Engineer: The target is holo-[acyl-carrier-protein] synthase from Enterobacterales: MGIGTDIIEIKKVAIAICRSGEPLTQRLLTEYERNSIGRIHENYHRVAGFWAAKEAAVKAIGTGFRLGILFHDIEIRHDEYGAPCYFFTGHFSNLLKQKKITQSLLSISHCDHYAVAVAIFN

The starting binder is this nanobody: QVQLQESGGGLVQPGGSLRLSCAASGFTFSDAFMSWVRQAPGEGREWVSSIDNVEGAAYYADSVKGRFTIARDNVKNTLYLLMDSLKSDDTAVYYCARFDFREPSWSWGQGTQVTVSS

The two are predicted to dock like this:
Amino acid sequence: MGIGTDIIEIKKVAIAICRSGEPLTQRLLTEYERNSIGRIHENYHRVAGFWAAKEAAVKAIGTGFRLGILFHDIEIRHDEYGAPCYFFTGHFSNLLKQKKITQSLLSISHCDHYAVAVAIFN
Amino acid sequence: QVQLQESGGGLVQPGGSLRLSCAASGFTFSDAFMSWVRQAPGEGREWVSSIDNVEGAAYYADSVKGRFTIARDNVKNTLYLLMDSLKSDDTAVYYCARFDFREPSWSWGQGTQVTVSS
């Protein structure tokens, strides 16, 4: 069992993306996630939330983005009720199997200035 | 401590070529998301090109696509920008940049001047 949390300042995300353009968002977010968010410049709070969720996941497993684990290995999706959930691929998925983790839980929240995410693995 | 040192700038005629280099230290270069950004006099910084560590994917601004090539040498910890078919609009200070996903923020070098003069 693991738990991870992360908090990201929305303004810092906006500044980083405005100065880097599309490539930074492509590195951070899958095509699915970018389509889900829509216009990035109108939805920096959602970008920050997805980012925090990916950071929370790697904190919960204890690795960070090391050992070949990529941002795209951790995709944020939404269930039939609109609640955020994870879809794992690549090295991160393999690591979860090795650790016999069969359940992943995600919560994301934000205010005007910050986004926070909590990840729980069982 | 992140250190980025650009070199290779200079004066060149329109249609000419230059190769910029950026020597990097203070981080794991082979894992880094790296960019070239330029700033013309009196203008804000304009993104030029980026290169990812995974599969060497390279990205270019529309204004330089087909003329500029970004490359990295993970043995020498050096980022390159090969600039061909230079135009007067390419005149700027060119900065090497590395993104730190943890802060998050960009770290910048001191820049190297490129002047395309007719």

How does it sit on the target?

Analyst: All structures and binding changes here come from computer modelling of the interface, not from measurement. Numbering runs sequentially along each chain, without an antibody scheme.

The nanobody covers a largely helical patch. Its CDR1 residue F33 lies against target P23, L24 and R27. In CDR2, S50 and Y59 touch target P23, D52 forms a salt bridge with target R27, N53 hydrogen-bonds to that arginine, and V54 meets target L70. In CDR3, F99 and F101 rest on target L24 and W51, P104 also touches W51, and W106 meets target S20. Framework W47 covers target S20 and P23.

Engineer: What does F33I/F101D do to the binder?

Analyst: It is expected to reduce affinity greatly. Both rings contact target L24 and R27, with F33 also reaching P23 and F101 reaching W51 and F71. The candidate has no reliable placement. Lost hydrophobic cover is a likely cause, but the two edits cannot be separated.

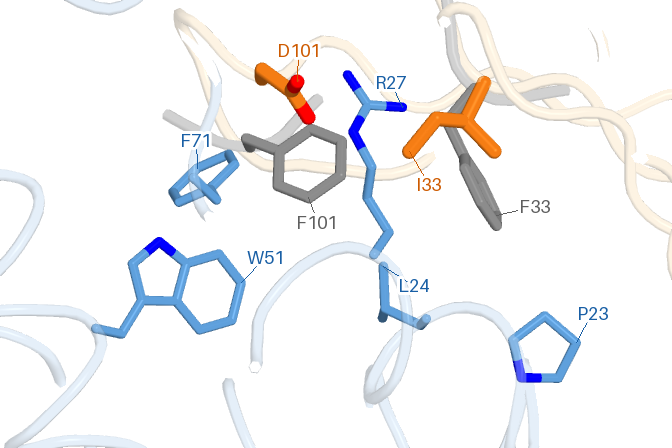
F33I/F101D laid onto the earlier pose, with old side chains gray, new ones orange, and target P23, L24, R27, W51 and F71 blue. In every panel, a dashed line is a polar contact in that particular model; the description keeps to bonds found in a majority of the models.

Engineer: And P104R, in CDR3?

Analyst: It outperforms the starting design in silico and becomes the current lead. Proline touches only target W51. Arginine keeps that contact, reaches target I8 and forms salt bridges with target D6 and E55, while binder V54 loses target L70. Engaging more of the surface around W51 probably accounts for the gain.

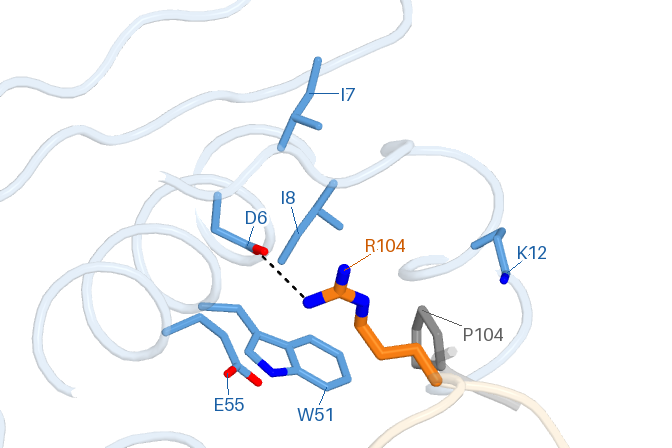
P104R with target D6, I8, W51 and E55.

Engineer: With R104 in place, what about D52M?

Analyst: That underperforms the current lead by a wide margin in silico. Methionine cannot replace the aspartate's salt bridge to target R27, and no dependable pose emerges. This suggests that the charge pair helps anchor CDR2.

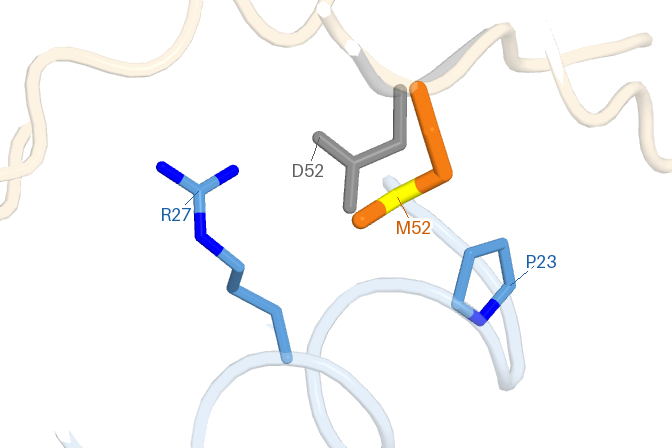
D52M laid onto the earlier pose, beside target P23 and R27.

Engineer: How does R104P/W106L fare?

Analyst: A large reduction in affinity is expected. Restoring proline removes the side chain that bridges to target D6 and E55. Leucine replaces a tryptophan that, in the current lead, hydrogen-bonds to the backbone of target A16 and leans on R19 and S20. The new contacts are uncertain, as is each edit's share of the loss.

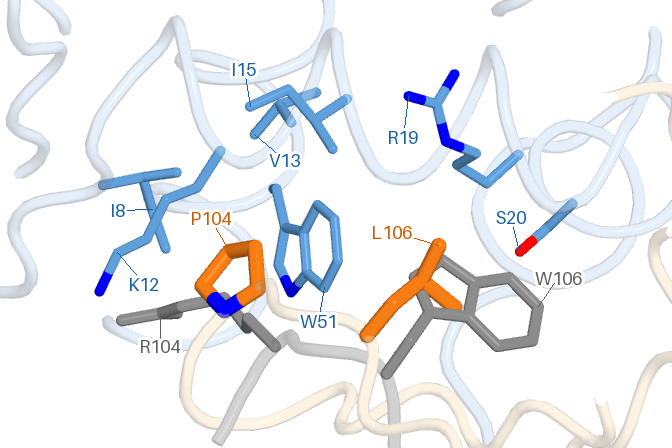
R104P/W106L with target I8, R19, S20 and W51.

Engineer: What about R104V alone?

Analyst: It performs about level with the current lead in silico, so R104 stays. Valine gives up the salt bridges and target I8, but keeps target W51 and adds K12 and V13. Nonpolar contact apparently can stand in for charge pairing here.

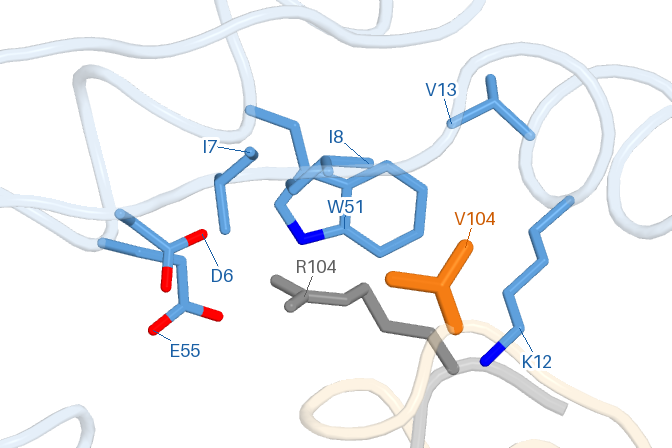
R104V with target D6, K12, V13, W51 and E55.

Engineer: And W106F?

Analyst: This candidate underperforms in silico. Phenylalanine lacks the ring NH that can bond to the backbone of target A16, and it keeps no consistent contact with R19, S20 or any other target residue. Giving those up with nothing in return may explain the drop, though that need not make tryptophan indispensable.

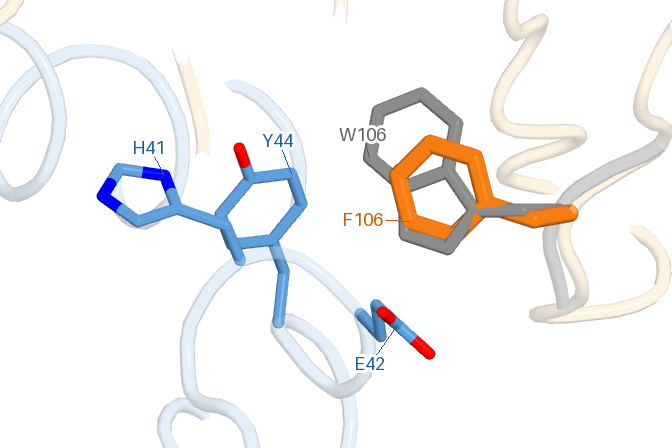
W106F with the old binder laid onto the new pose, near target H41, E42 and Y44.

Engineer: What happens with S50F/D52Q in CDR2?

Analyst: It is expected to reduce affinity sharply. A bulky ring replaces the small serine against target P23, and neutral glutamine removes the charge that pairs with target R27. The binder cannot be placed with confidence, and crowding, the missing salt bridge or both could be responsible.

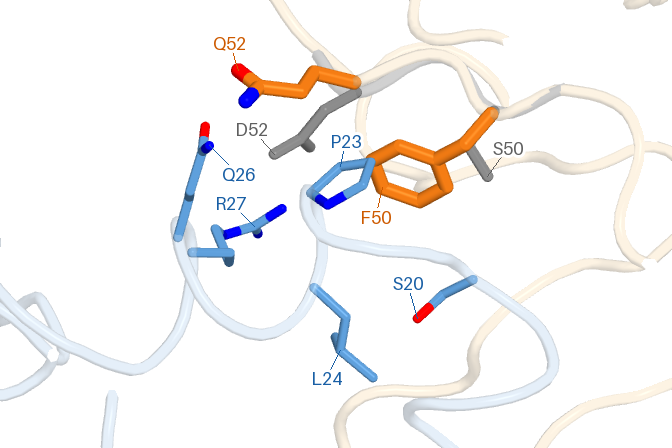
S50F/D52Q laid onto the earlier pose, with target S20, P23 and R27.

Engineer: And F99I/F101D in CDR3?

Analyst: It heavily underperforms in silico. In the current lead, F99 sits against target A16, L24 and W51, and F101 against target L24, R27, L28 and F71. Without these rings, the binding mode is unresolved. A smaller side chain and a carboxylate together probably suit this hydrophobic patch poorly.

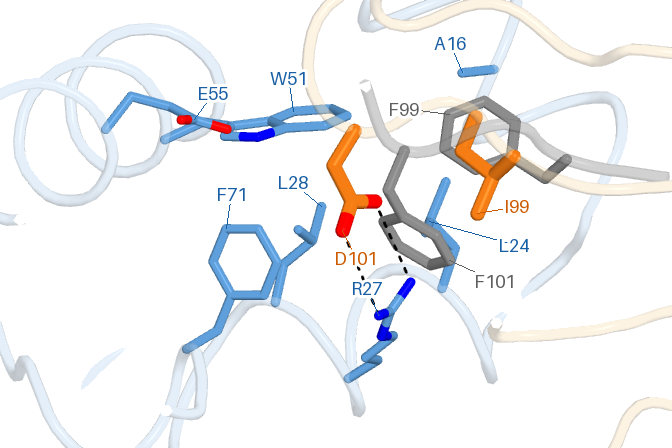
F99I/F101D with target A16, L24, R27, W51 and F71.

Engineer: How about S35Y/F101L?

Analyst: Expected affinity is much reduced, and there is no trustworthy pose. Binder S35 has no regular target contact, but tyrosine adds bulk that might disturb neighbouring side chains. Leucine stays hydrophobic, yet may not fill the ring's place beside target L24 and F71. Neither explanation is isolated here.

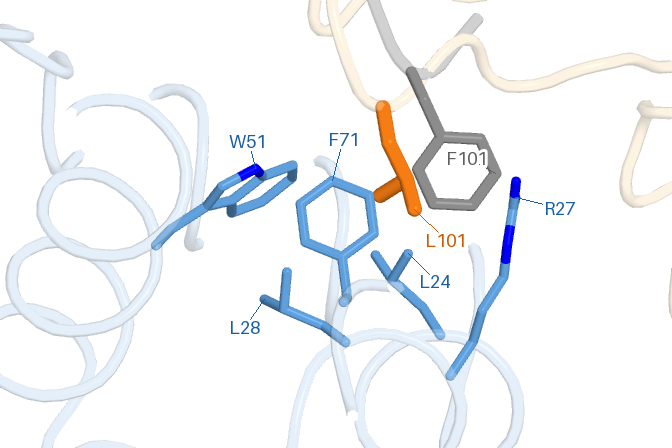
F101L with target L24, R27, L28, W51 and F71.

Engineer: What does V54W/F99T give?

Analyst: A candidate that underperforms greatly in silico. V54 has no persistent contact in the current lead, whereas F99 covers target A16, L24 and W51. Small, polar threonine plausibly leaves that patch unfilled, but with the new pose undetermined, the tryptophan could also contribute.

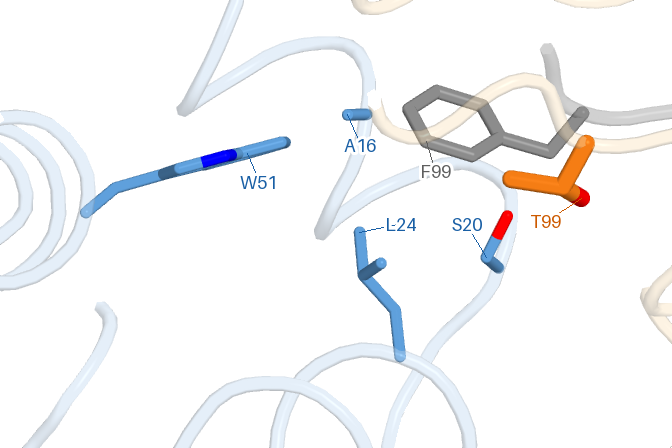
F99T with target A16, S20, L24 and W51.

Engineer: And Y59F/F99R?

Analyst: This pair is expected to reduce affinity substantially. Binder position 59 loses its hydroxyl beside target P23, and position 99 brings a charge to the nonpolar surface of target L24 and W51. No convincing complex results. Burying a charge is usually costly, although the edits are only seen together.

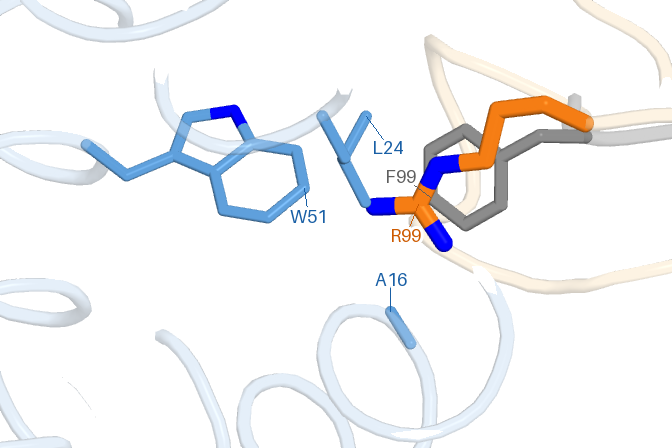
F99R laid onto the earlier pose, with target A16, L24 and W51.

Engineer: What about Y59F/R104Y?

Analyst: It underperforms the current lead in silico. Tyrosine cannot reproduce the arginine's salt bridges to target D6 and E55, and the pose is too uncertain to show whether F59 still meets target P23. Since valine does without those bridges, their loss alone does not explain the result.

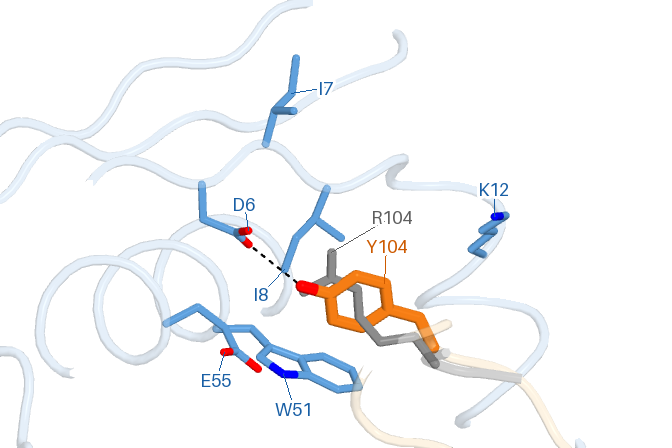
R104Y with target D6, I8, W51 and E55.

Engineer: And F101S by itself?

Analyst: It is expected to reduce affinity steeply. The ring's contacts with target L24, R27, L28 and F71 give way to an unsettled pose. This single edit points directly to F101, presumably because serine is too small and polar to cover that surface.

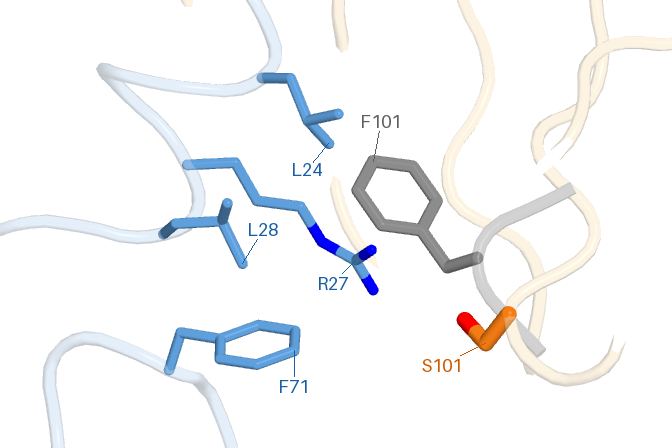
F101S with target L24, R27, L28 and F71.

Engineer: How does F33P/S50K compare?

Analyst: In silico, it underperforms by a long way. Both original residues touch target P23, F33 also meets target L24, and the candidate finds no clear placement. Proline may distort CDR1, or lysine may be too long for the serine's space.

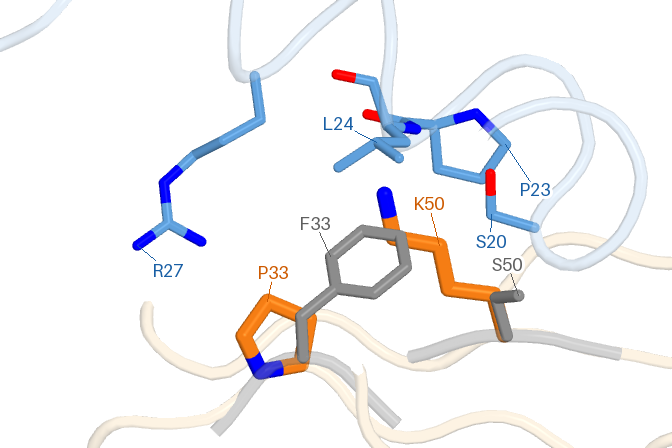
F33P/S50K laid onto the earlier pose, with target S20, P23, L24 and R27.

Engineer: What about Y59Q/W106T?

Analyst: It is expected to enhance affinity, and both edits join R104 in the current lead. Glutamine keeps the contact with target P23 and adds a hydrogen bond to target Q26. Threonine loses the tryptophan's contacts with target A16, R19 and S20 and makes no lasting ones. The new bond may offset that loss, but neither edit can be credited alone.

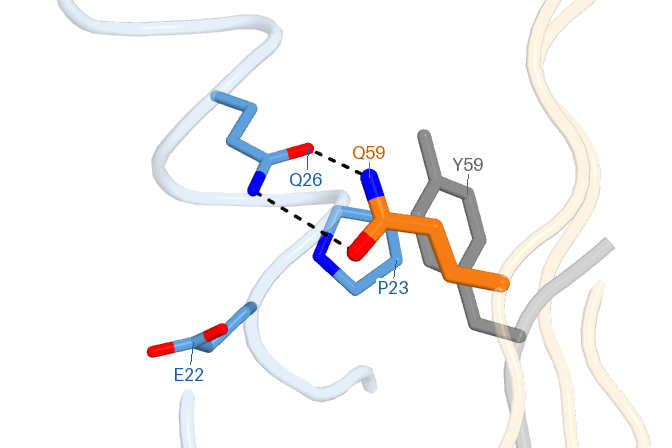
Y59Q with target E22, P23 and Q26.

Engineer: On that background, what does F101E do?

Analyst: It strongly underperforms in silico. Glutamate still touches target R27 and F71, adds L28 and forms a salt bridge with R27, which also gains contacts from binder F33 and the backbone of binder D31. However, the ring's contacts with target L24 and W51 disappear. The added interactions apparently cannot repay the lost hydrophobic burial.

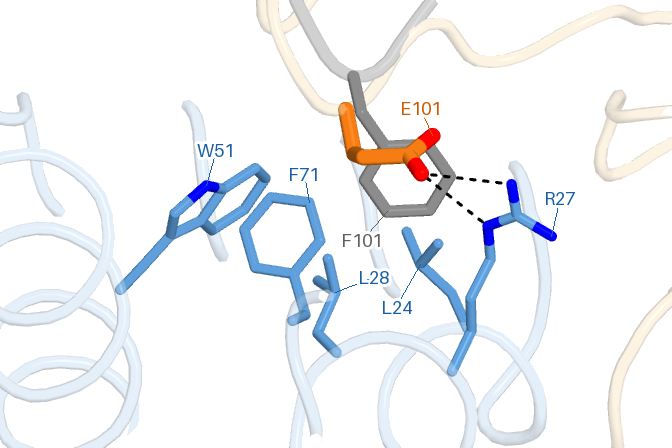
F101E with target L24, R27, L28, W51 and F71.

Engineer: And S50T/E55R, in the binder's CDR2?

Analyst: This candidate outperforms in silico and becomes the current lead. Threonine keeps the contacts that serine has by this stage, touching target P23 and hydrogen-bonding to the backbone of target S20. Binder R55 lies against target R27, as the glutamate does before the edit. These unchanged contacts do not explain the gain or show which edit supplies it.

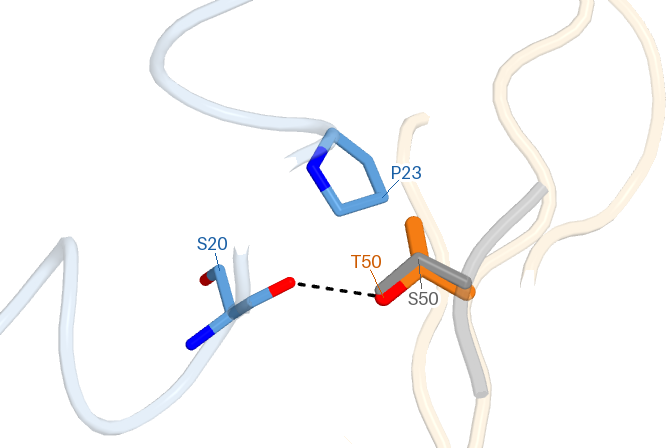
S50T with target S20 and P23.

Engineer: What does T50I do from there?

Analyst: It is expected to reduce affinity markedly. The binder adopts a different pose, with isoleucine against target V118 instead of S20 and P23. Isoleucine is branched like threonine but larger and without a hydroxyl, so the lost hydrogen bond, the extra bulk or both probably disfavor the original site.

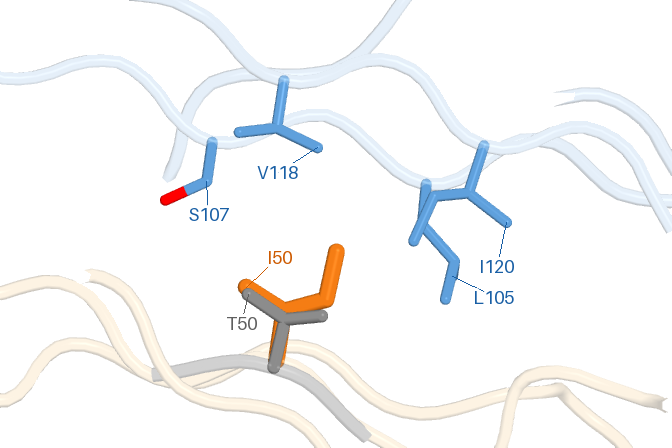
T50I with the old binder laid onto the new pose, near target L105, S107, V118 and I120.

Engineer: Which design is best overall?

Analyst: The one carrying S50T/E55R/Y59Q/P104R/W106T, which far outperforms the starting design in silico and has a confidently predicted interface: QVQLQESGGGLVQPGGSLRLSCAASGFTFSDAFMSWVRQAPGEGREWVSTIDNVRGAAQYADSVKGRFTIARDNVKNTLYLLMDSLKSDDTAVYYCARFDFRERSTSWGQGTQVTVSS

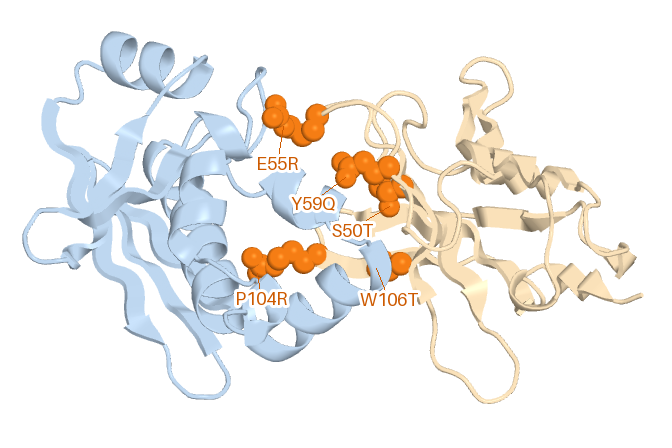
The whole final complex, with the target pale blue, the binder pale orange and side chains that differ from the start as orange spheres.

Engineer: So what does this target want from a binder?

Analyst: The predictions favor an aromatic core, with binder F33, F99 and F101 around target L24, extending to target P23, W51 and F71. The evidence is most direct for F101, since the other two change only in paired edits.

Beside that core, they favor aspartate at binder 52 to pair with target R27, and a small hydroxyl-bearing residue at binder 50 to bond to the backbone of target S20, next to framework W47. At binder 104, arginine reaching target D6 and valine making nonpolar contacts serve about equally, and both touch target W51. Binder Q59, which bonds to target Q26, is favored together with T106, and binder R55 together with T50.

The predictions argue against charged or small polar residues in the aromatic core, even when they add a salt bridge, against bulk at binder 50, and against removing the negative charge at binder 52.